The target is threonylcarbamoyl-AMP synthase from Pseudomonas putida.

Target sequence: MVSSWRVQQAAREIRAGAVIAYPTEAVWGLGCDPWNEDAVYRLLALKSRPVDKGLILVADNIRQFDFLFEDFPEDWIDRMGSTWPGPNTWLVPHQDLLPEWVTGQHDTVALRVSDHPQVRELCALVGPLISTSCNPGGRPAAKSRLRVEQYFHGDLDMVLGGALGGRKNPSVIRNLATGEIVRPG

Starting minibinder sequence: MSVREELREVFAFVRAGDYKKAYRAHKRLLKENVKSPELRQLLKAAQYEIALAYMQAASGDGTEEELREIQRLLAEYERKAEEVLAREEQ

This is the structural model for those sequences.
């Protein structure tokens, strides 16, 4: 599948440390390079979100998370893979292999393989990407580009256009090690 | 361990291609008493390259050339960090 020029531009912006808005399955998201400390803190400031809460990583395919899975039991890999791509977020042990501005105070990190074509295309170009709802703290997640612009009024480095993916609800969140449903969706 | 000893441990892991151990050691180094802003800035840049190396090695998708370039950049960061340490110890 050929990447669009706009997605290629967004990928270049992310590599340069941009914080961008983009449509996802149910709502607009905010994203940036998880390894770029300045980008992540700018994203957190836009949301008024404390770093201790942690953030979600989205990817194009499960192999993009292989760096976290080296010592995992095979049934853990199979469990995640059976739900992806799709609306399932797994809390997995990060094994101290991610920065604290991604993991917050948690021993786990939230991972998801997106089924949104544009999100997948972007992640194929840049790797795992920070993804969180596109809203300031205490406000509803944006469901339109107009709402994104009303919320952030030029404070974003880029707004990547496109359509939401048609889902109404956020992903289910499950703990990988225990199997517990943390958020039913 | 001293900052110099920890720095050398990180880059010994880098040279050995043990990028996960390099990354974990580097995180410890950045959390320790690295008070020099110049040294801290260099080490943050190095951390980014170490993370890139271990993701590429884990995926199996990285080219030999890409990993060699990362190794070259990391060697440069090591040299600059040693120079900063030497100046600050005088």
């Amino acid at each position: 599948m050929v990447s669009s020029w706009r997605v290629q531009q967004a990928a270049r912006e992310i590599r340069a440390g941009a914080v961008i808005a983009y449509p996802t399955e149910a709502v607009w998201g905010l994203g940036c390079d998880p390894w770029n400390e300045d980008a992540v803190y700018r994203l957190l400031a836009l949301k008024s979100r404390p770093v201790d809460k942690g953030l979600i990583l989205v990817a194009d395919n499960i192999r993009q998370f292989d760096f976290l899975f080296e010592d995992f039991p095979e049934d853990w890999i199979d469990r995640m893979g059976s739900t992806w791509p799709g609306p399932n977020t797994w809390l997995v042990p990060h094994q101290d292999l991610l920065p604290e501005w991604v993991t917050g105070q948690h021993d786990t990190v939230a991972l998801r393989v997106s089924d949104h074509p544009q999100v997948r295309e972007l992640c194929a170009l840049v790797g795992p990407l920070i993804s969180t709802s596109c809203n300031p703290g205490g406000r509803p997640a944006a469901k339109s580009r107009l709402r994104v612009e009303q919320y952030f009024h030029g404070d974003l480095d880029m707004v990547l256009g496109g359509a939401l993916g048609g889902r109404k609800n956020p992903s289910v969140i499950r703990n990988l090690a225990t199997g517990e449903i943390v958020r039913p969706g | 361990m001293s900052v110099r000893e920890e720095l050398r441990e990180v880059f010994a892991f880098v040279r050995a291609g043990d990028y996960k151990k390099a990354y974990r050691a580097h995180k410890r180094l950045l959390k320790e008493n690295v008070k020099s802003p110049e040294l801290r800035q260099l080490l943050k840049a190095a951390q980014y390259e170490i993370a890139l190396a271990y993701m590429q090695a884990a995926s199996g998708d990285g080219t030999e050339e890409e990993l060699r370039e990362i190794q070259r950049l990391l060697a440069e960061y090591e040299r600059k960090a040693e120079e900063v340490l030497a100046r600050e110890e005088q």

All structures and outcomes here are computed predictions, and none has been confirmed by experiment.

## Candidate 1: Y23->I

Can isoleucine stand in for the binder's tyrosine in Y23->I? The modelled interaction gets much weaker. In the parent sequence, for now the starting design, Y23 extends from helix 2 to rest against target W35 and L97. With isoleucine, the binder cannot be placed reliably. A short, branched side chain may be unable to cover the hydrophobic surface that the ring reaches.

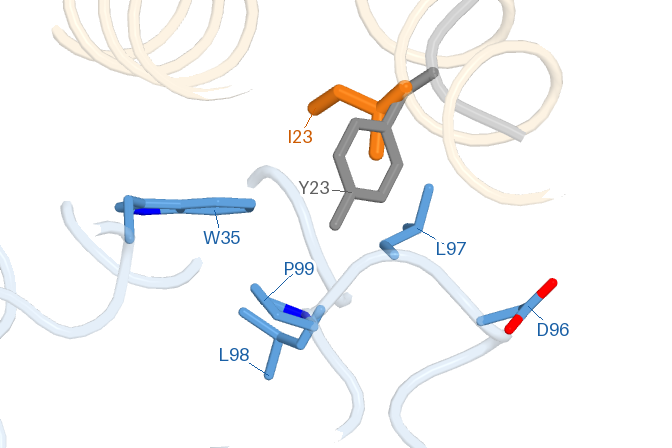
Y23->I, with the old side chain in gray, the new one in orange and target residues, including W35 and L97, in blue. These views use one predicted model apiece and draw its polar contacts as dashes; the text goes by what most predictions agree on, which may be fewer bonds.

## Candidate 2: R24->Y and K31->D

What happens when helix 2 takes on R24->Y and K31->D? The pair greatly weakens the modelled interaction. In the parent, R24 hydrogen-bonds to the backbone of target Q95 and lies against target L97, while K31 forms a salt bridge with target E100.

This candidate has no dependable predicted arrangement. Losing the hydrogen bond could hurt, as could putting a negative charge near a glutamate, but the two effects cannot be separated.

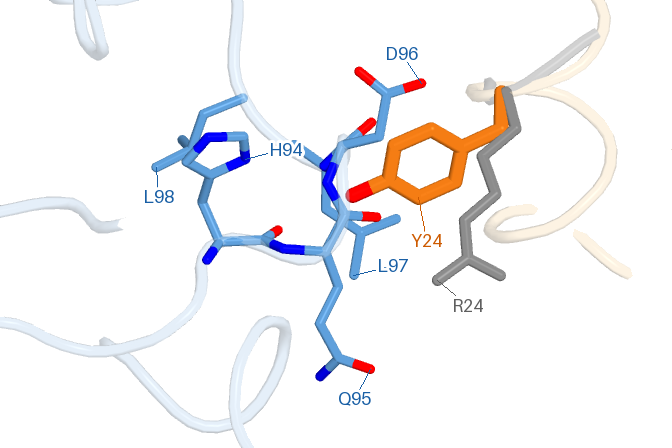
R24->Y near target Q95, D96 and L97, with the candidate overlaid on the parent's pose.

## Candidate 3: V14->A

Does trimming a helix 1 side chain with V14->A matter? The modelled interaction stays about the same. Neither valine nor alanine makes a consistent contact with the target. Elsewhere, binder K20 lets go of target F67 and binder Y54 rearranges its contacts, with no clear net effect. The parent sequence keeps V14.

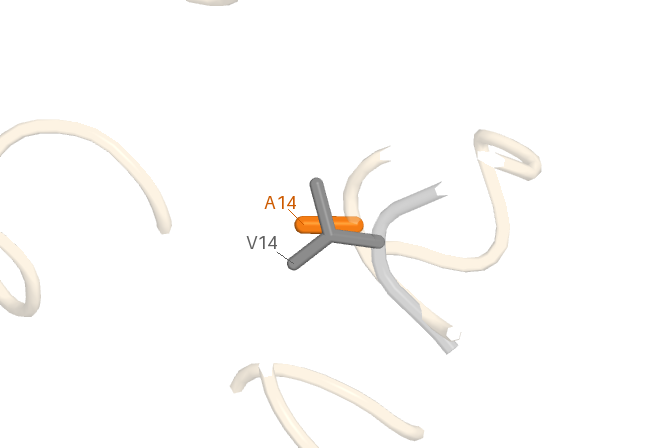
V14->A, with no target residue close enough to show.

## Candidate 4: Q56->K

What does a new positive charge from Q56->K bring? It leaves the modelled interaction essentially unchanged. Although helix 3 supplies several interface residues, neither glutamine nor lysine at this position engages the target, so the charge apparently has no partner there. The mutation is not kept.

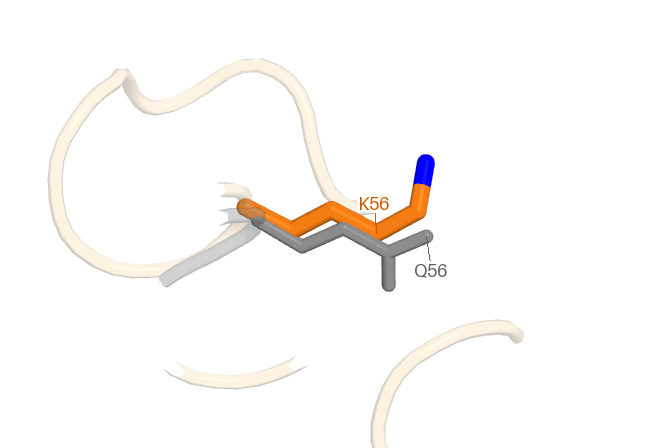
Q56->K, with no target residue near enough to be drawn.

## Candidate 5: V14->A and Y54->H

How does V14->A fare alongside Y54->H? The modelled interaction becomes much stronger, and both mutations enter the parent sequence. A14 remains away from the target. On helix 3, Y54 lies against target W35 and F67 and hydrogen-bonds to the backbone of target L97, whereas the smaller H54 nestles against F67 and L97 without that bond.

Binder K20 loses target F67, but other contacts appear: binder Y48 leans on target D33, binder A58 meets target D66, and the backbone of binder S59 hydrogen-bonds to target R63. Since V14->A alone changes little, histidine is the likely cause, perhaps because its compact ring lets helix 3 settle more fully against the target.

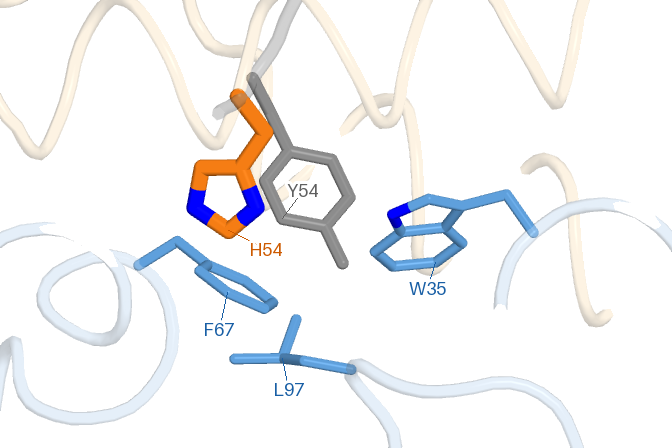
Y54->H beside target W35, F67 and L97.

## Candidate 6: R24->F and H54->F

What do two phenylalanines, R24->F and H54->F, do to the interface? They make the modelled interaction far weaker. F24 touches target D96 and L97 but cannot supply arginine's hydrogen bond to the backbone of target Q95. F54 keeps histidine's partners, target F67 and L97. The missing bond is a plausible cost, though this pair alone cannot show how the loss divides.

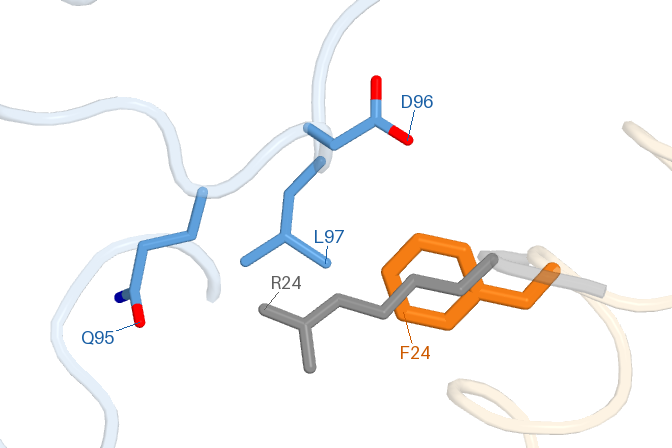
R24->F next to target Q95, D96 and L97.

## Candidate 7: K44->L and A86->G

Do K44->L and A86->G shift the balance? The modelled interaction holds roughly steady, and neither is carried forward. On helix 3, K44 forms a salt bridge with target E37, while L44 only grazes target E37 and W101. Binder R40 takes over the salt bridge, which may cushion the change. Position 86, on helix 4, has no lasting target contact before or after.

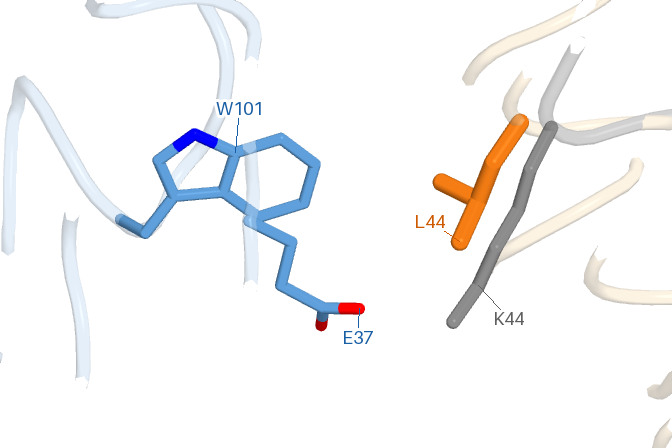
K44->L near target E37 and W101.

## Candidate 8: Y23->R and K27->T

Can helix 2 accommodate Y23->R together with K27->T? The result is a much weaker modelled interaction, with the binder's placement left uncertain. The parent's Y23 covers target W35 and L97, and its K27 makes a salt bridge with target D96 and a hydrogen bond to the backbone of target L98. Arginine probably suits the hydrophobic patch poorly, and threonine lacks lysine's reach and charge. Either could explain the drop.

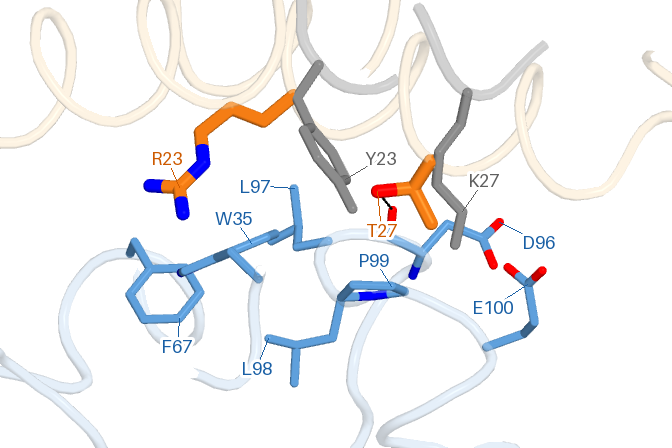
Y23->R and K27->T, with target residues including W35, D96, L97 and L98.

## Candidate 9: Y23->M

How does a flexible hydrophobic side chain do in Y23->M? The modelled interaction weakens sharply. Methionine still reaches target W35 but loses tyrosine's contact with target L97, and a new contact between binder Q47 and W35 does not compensate. Together with the isoleucine result, this suggests that position 23 needs a broad, flat ring to span both target residues.

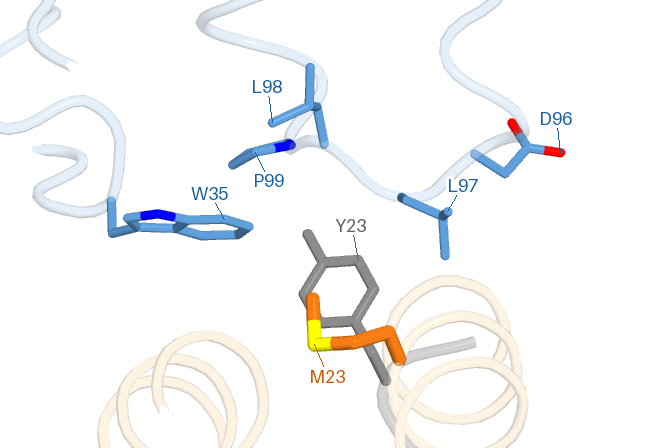
Y23->M beside target W35 and the stretch from D96 to P99.

## Candidate 10: M55->V and S59->T

What comes of placing branched side chains on helix 3 with M55->V and S59->T? There is little change in the modelled interaction, so the parent sequence stands. V55 retains target W35 and F67 but falls short of target P128, which methionine reaches. T59 preserves the backbone hydrogen bond to target R63 and adds contact with target Q64. Binder Y48 also picks up target N36 as binder A58 loses target D66, so gains and losses may cancel.

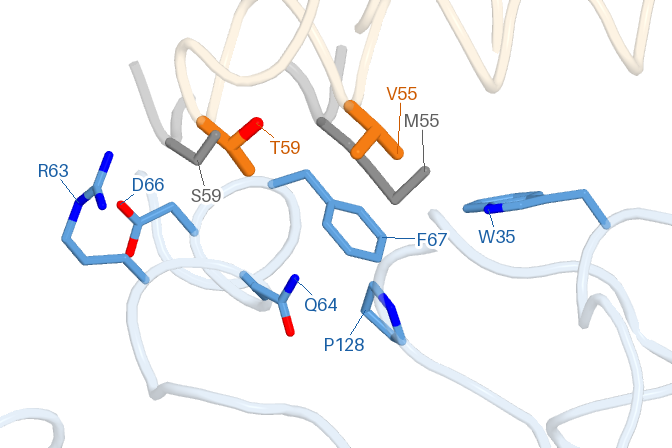
M55->V and S59->T among target W35, R63, Q64, D66, F67 and P128.

## Candidate 11: H54->F

What does H54->F do on its own? The modelled interaction gets weaker. Both rings sit against target F67 and L97, and polar contacts even appear elsewhere, so the contacts do not explain the decline. Histidine's smaller size or polarity may matter. Candidate 6 falls further from the same parent, which suggests that R24->F carries a cost of its own.

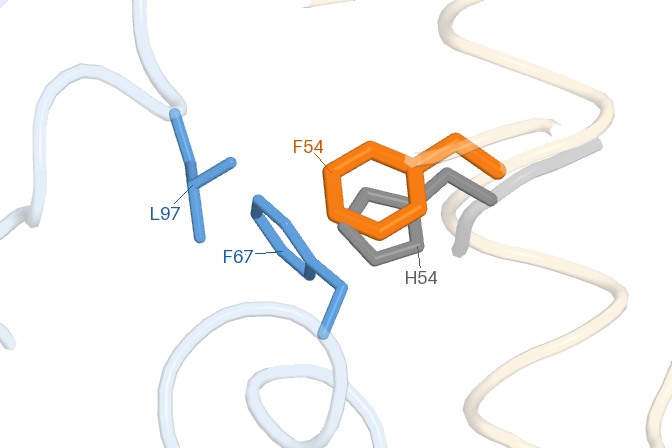
H54->F against target F67 and L97.

## Candidate 12: K44->R and Y48->M

How does the interface respond to K44->R and Y48->M on helix 3? The modelled interaction ends up far weaker. R44 maintains the salt bridge with target E37 and also reaches target W101. M48 touches target W35 and N36, but gives up tyrosine's hydrogen bond and close fit with target D33. Since arginine preserves lysine's role, losing the tyrosine is the likelier cause, although neither mutation is tested alone.

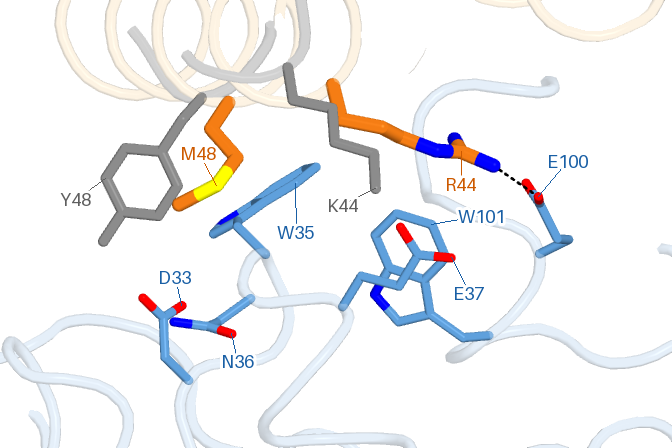
Y48->M and K44->R, with target residues including D33, W35, E37 and W101.

## Candidate 13: Y23->F and H26->N

Where do Y23->F and H26->N, both on helix 2, take the design? The modelled interaction gets stronger, and the parent sequence adopts both. F23 holds on to target W35 and L97 and adds target L98. Removing the hydroxyl may let the ring sit more snugly in this hydrophobic patch. Position 26 has no regular target partner as either residue, but an indirect contribution from N26 cannot be excluded.

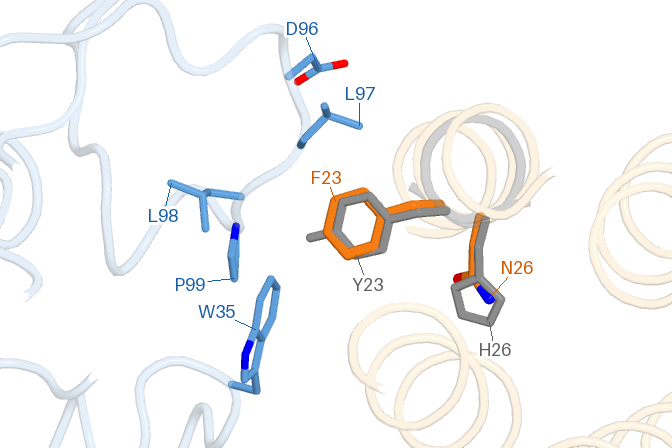
Y23->F and H26->N, with target residues including W35, L97 and L98.

## Candidate 14: K27->N and M55->S

Can shorter polar side chains serve in K27->N and M55->S? They leave the modelled interaction much weaker. N27 hydrogen-bonds to target D96 and the backbone of target L98, but cannot form lysine's salt bridge, and binder K31 pairs with D96 instead. S55 merely brushes target F67, where methionine spans target W35, F67 and P128.

Binder R24 also loses target L97, and binder Y48 loses target D33. Reduced hydrophobic coverage and the missing charge may both contribute.

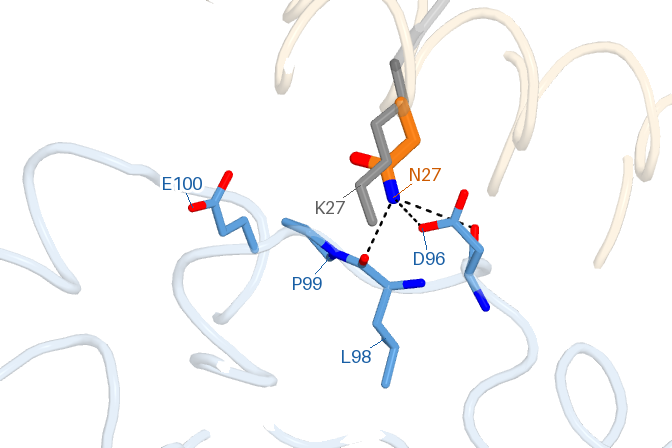
K27->N near target D96, L98, P99 and E100.

## Candidate 15: F23->Y and H54->Y

What if F23->Y and H54->Y restore the original tyrosines? The modelled interaction weakens greatly. Y23 lacks phenylalanine's contact with target L98. Y54 regains target W35 and the hydrogen bond to the backbone of target L97, and binder K20 returns to target F67, while binder M55 loses target P128.

The result agrees with candidates 5 and 13, though it isolates neither position. It also shows that regaining hydrogen bonds need not improve predicted binding.

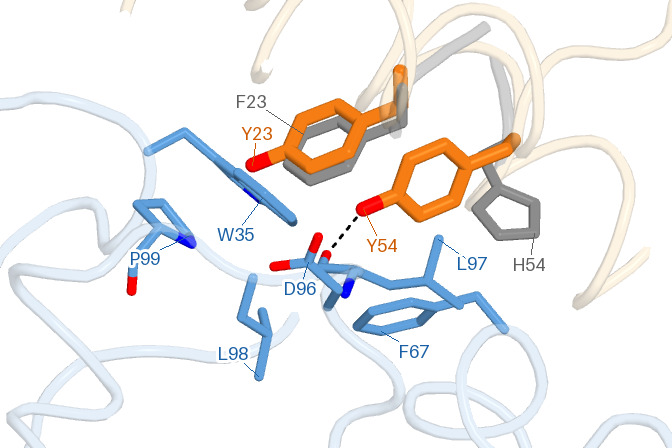
F23->Y and H54->Y, with target residues including W35, F67, L97 and L98.

## Candidate 16: K20->I and Y48->R

What is the effect of removing one charge and adding another with K20->I and Y48->R? A weaker modelled interaction follows. On helix 2, I20 still touches target E70 and L97 but forfeits lysine's salt bridges with target E70 and D71. R48 stays against target W35 and replaces tyrosine's hydrogen bond to target D33 with a salt bridge. That new pairing apparently cannot make up for the lost lysine, the lost ring or both.

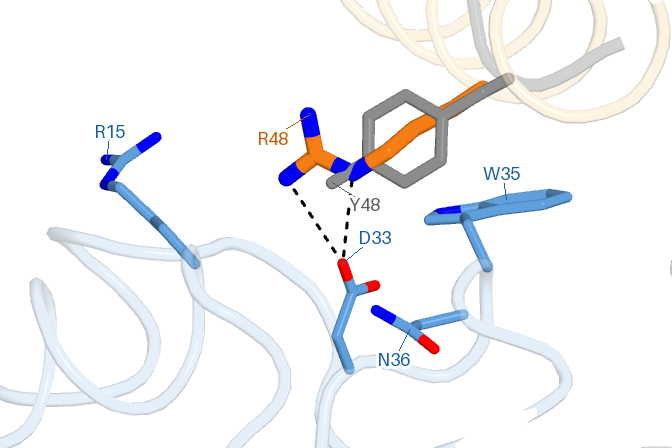
Y48->R near target R15, D33, W35 and N36.

## Candidate 17: K44->L

How does K44->L fare alone in the current parent sequence? It strengthens the modelled interaction and is kept. Leucine gives up the salt bridge with target E37 and settles against target W101, while binder R40 pairs with E37. The binder thus seems to gain a hydrophobic contact while keeping the charge pairing.

In candidate 7, the same leucine only skims W101 and the outcome hardly moves. That candidate also carries A86->G and lacks F23 and N26, so either difference could account for the contrast.

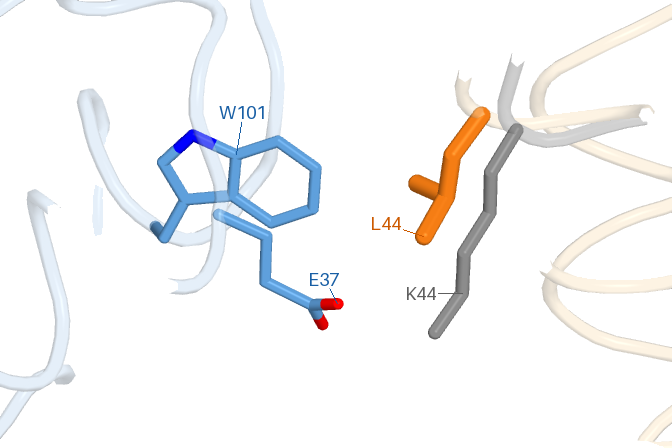
K44->L beside target E37 and W101.

## The resulting design

Candidate 17 is the best design overall, carrying V14->A, Y23->F, H26->N, K44->L and Y54->H. Its modelled interaction is much stronger than the starting design's, and its interface is predicted with confidence.

Final sequence: MSVREELREVFAFARAGDYKKAFRANKRLLKENVKSPELRQLLLAAQYEIALAHMQAASGDGTEEELREIQRLLAEYERKAEEVLAREEQ

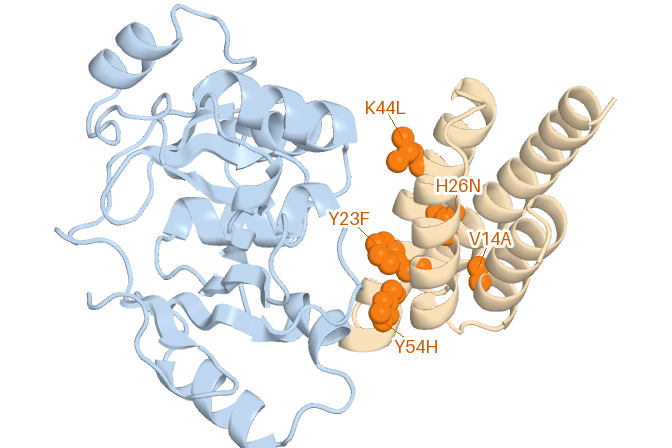
The whole final complex, with the target in pale blue, the binder in pale orange and side chains that differ from the start as orange spheres.

## What this target wants from a binder

The predictions favor a binder whose helices 2 and 3 cover the hydrophobic patch formed by target W35, F67 and L97. Binder position 23 does best with an aromatic ring, with phenylalanine in the top design, and position 54 prefers histidine to larger rings. Position 55 appears to need a hydrophobic side chain such as methionine or valine. At position 44, leucine can engage target W101 while binder R40 pairs with target E37.

Around that patch, the favored designs match the target's acidic residues with long, positive side chains: binder K20 with target E70 and D71, binder K27 with target D96, and binder K31 with target E100. They also retain the hydrogen bonds from binder R24 to the backbone of target Q95 and from binder Y48 to target D33. Most of the evidence for these polar positions comes from paired mutations, so their individual importance is less certain.

The predictions argue against nonaromatic residues at binder position 23 and phenylalanine or tyrosine at 54. More tentatively, they disfavor a small polar residue at 55, replacing Y48, and stripping the positive charges from helix 2.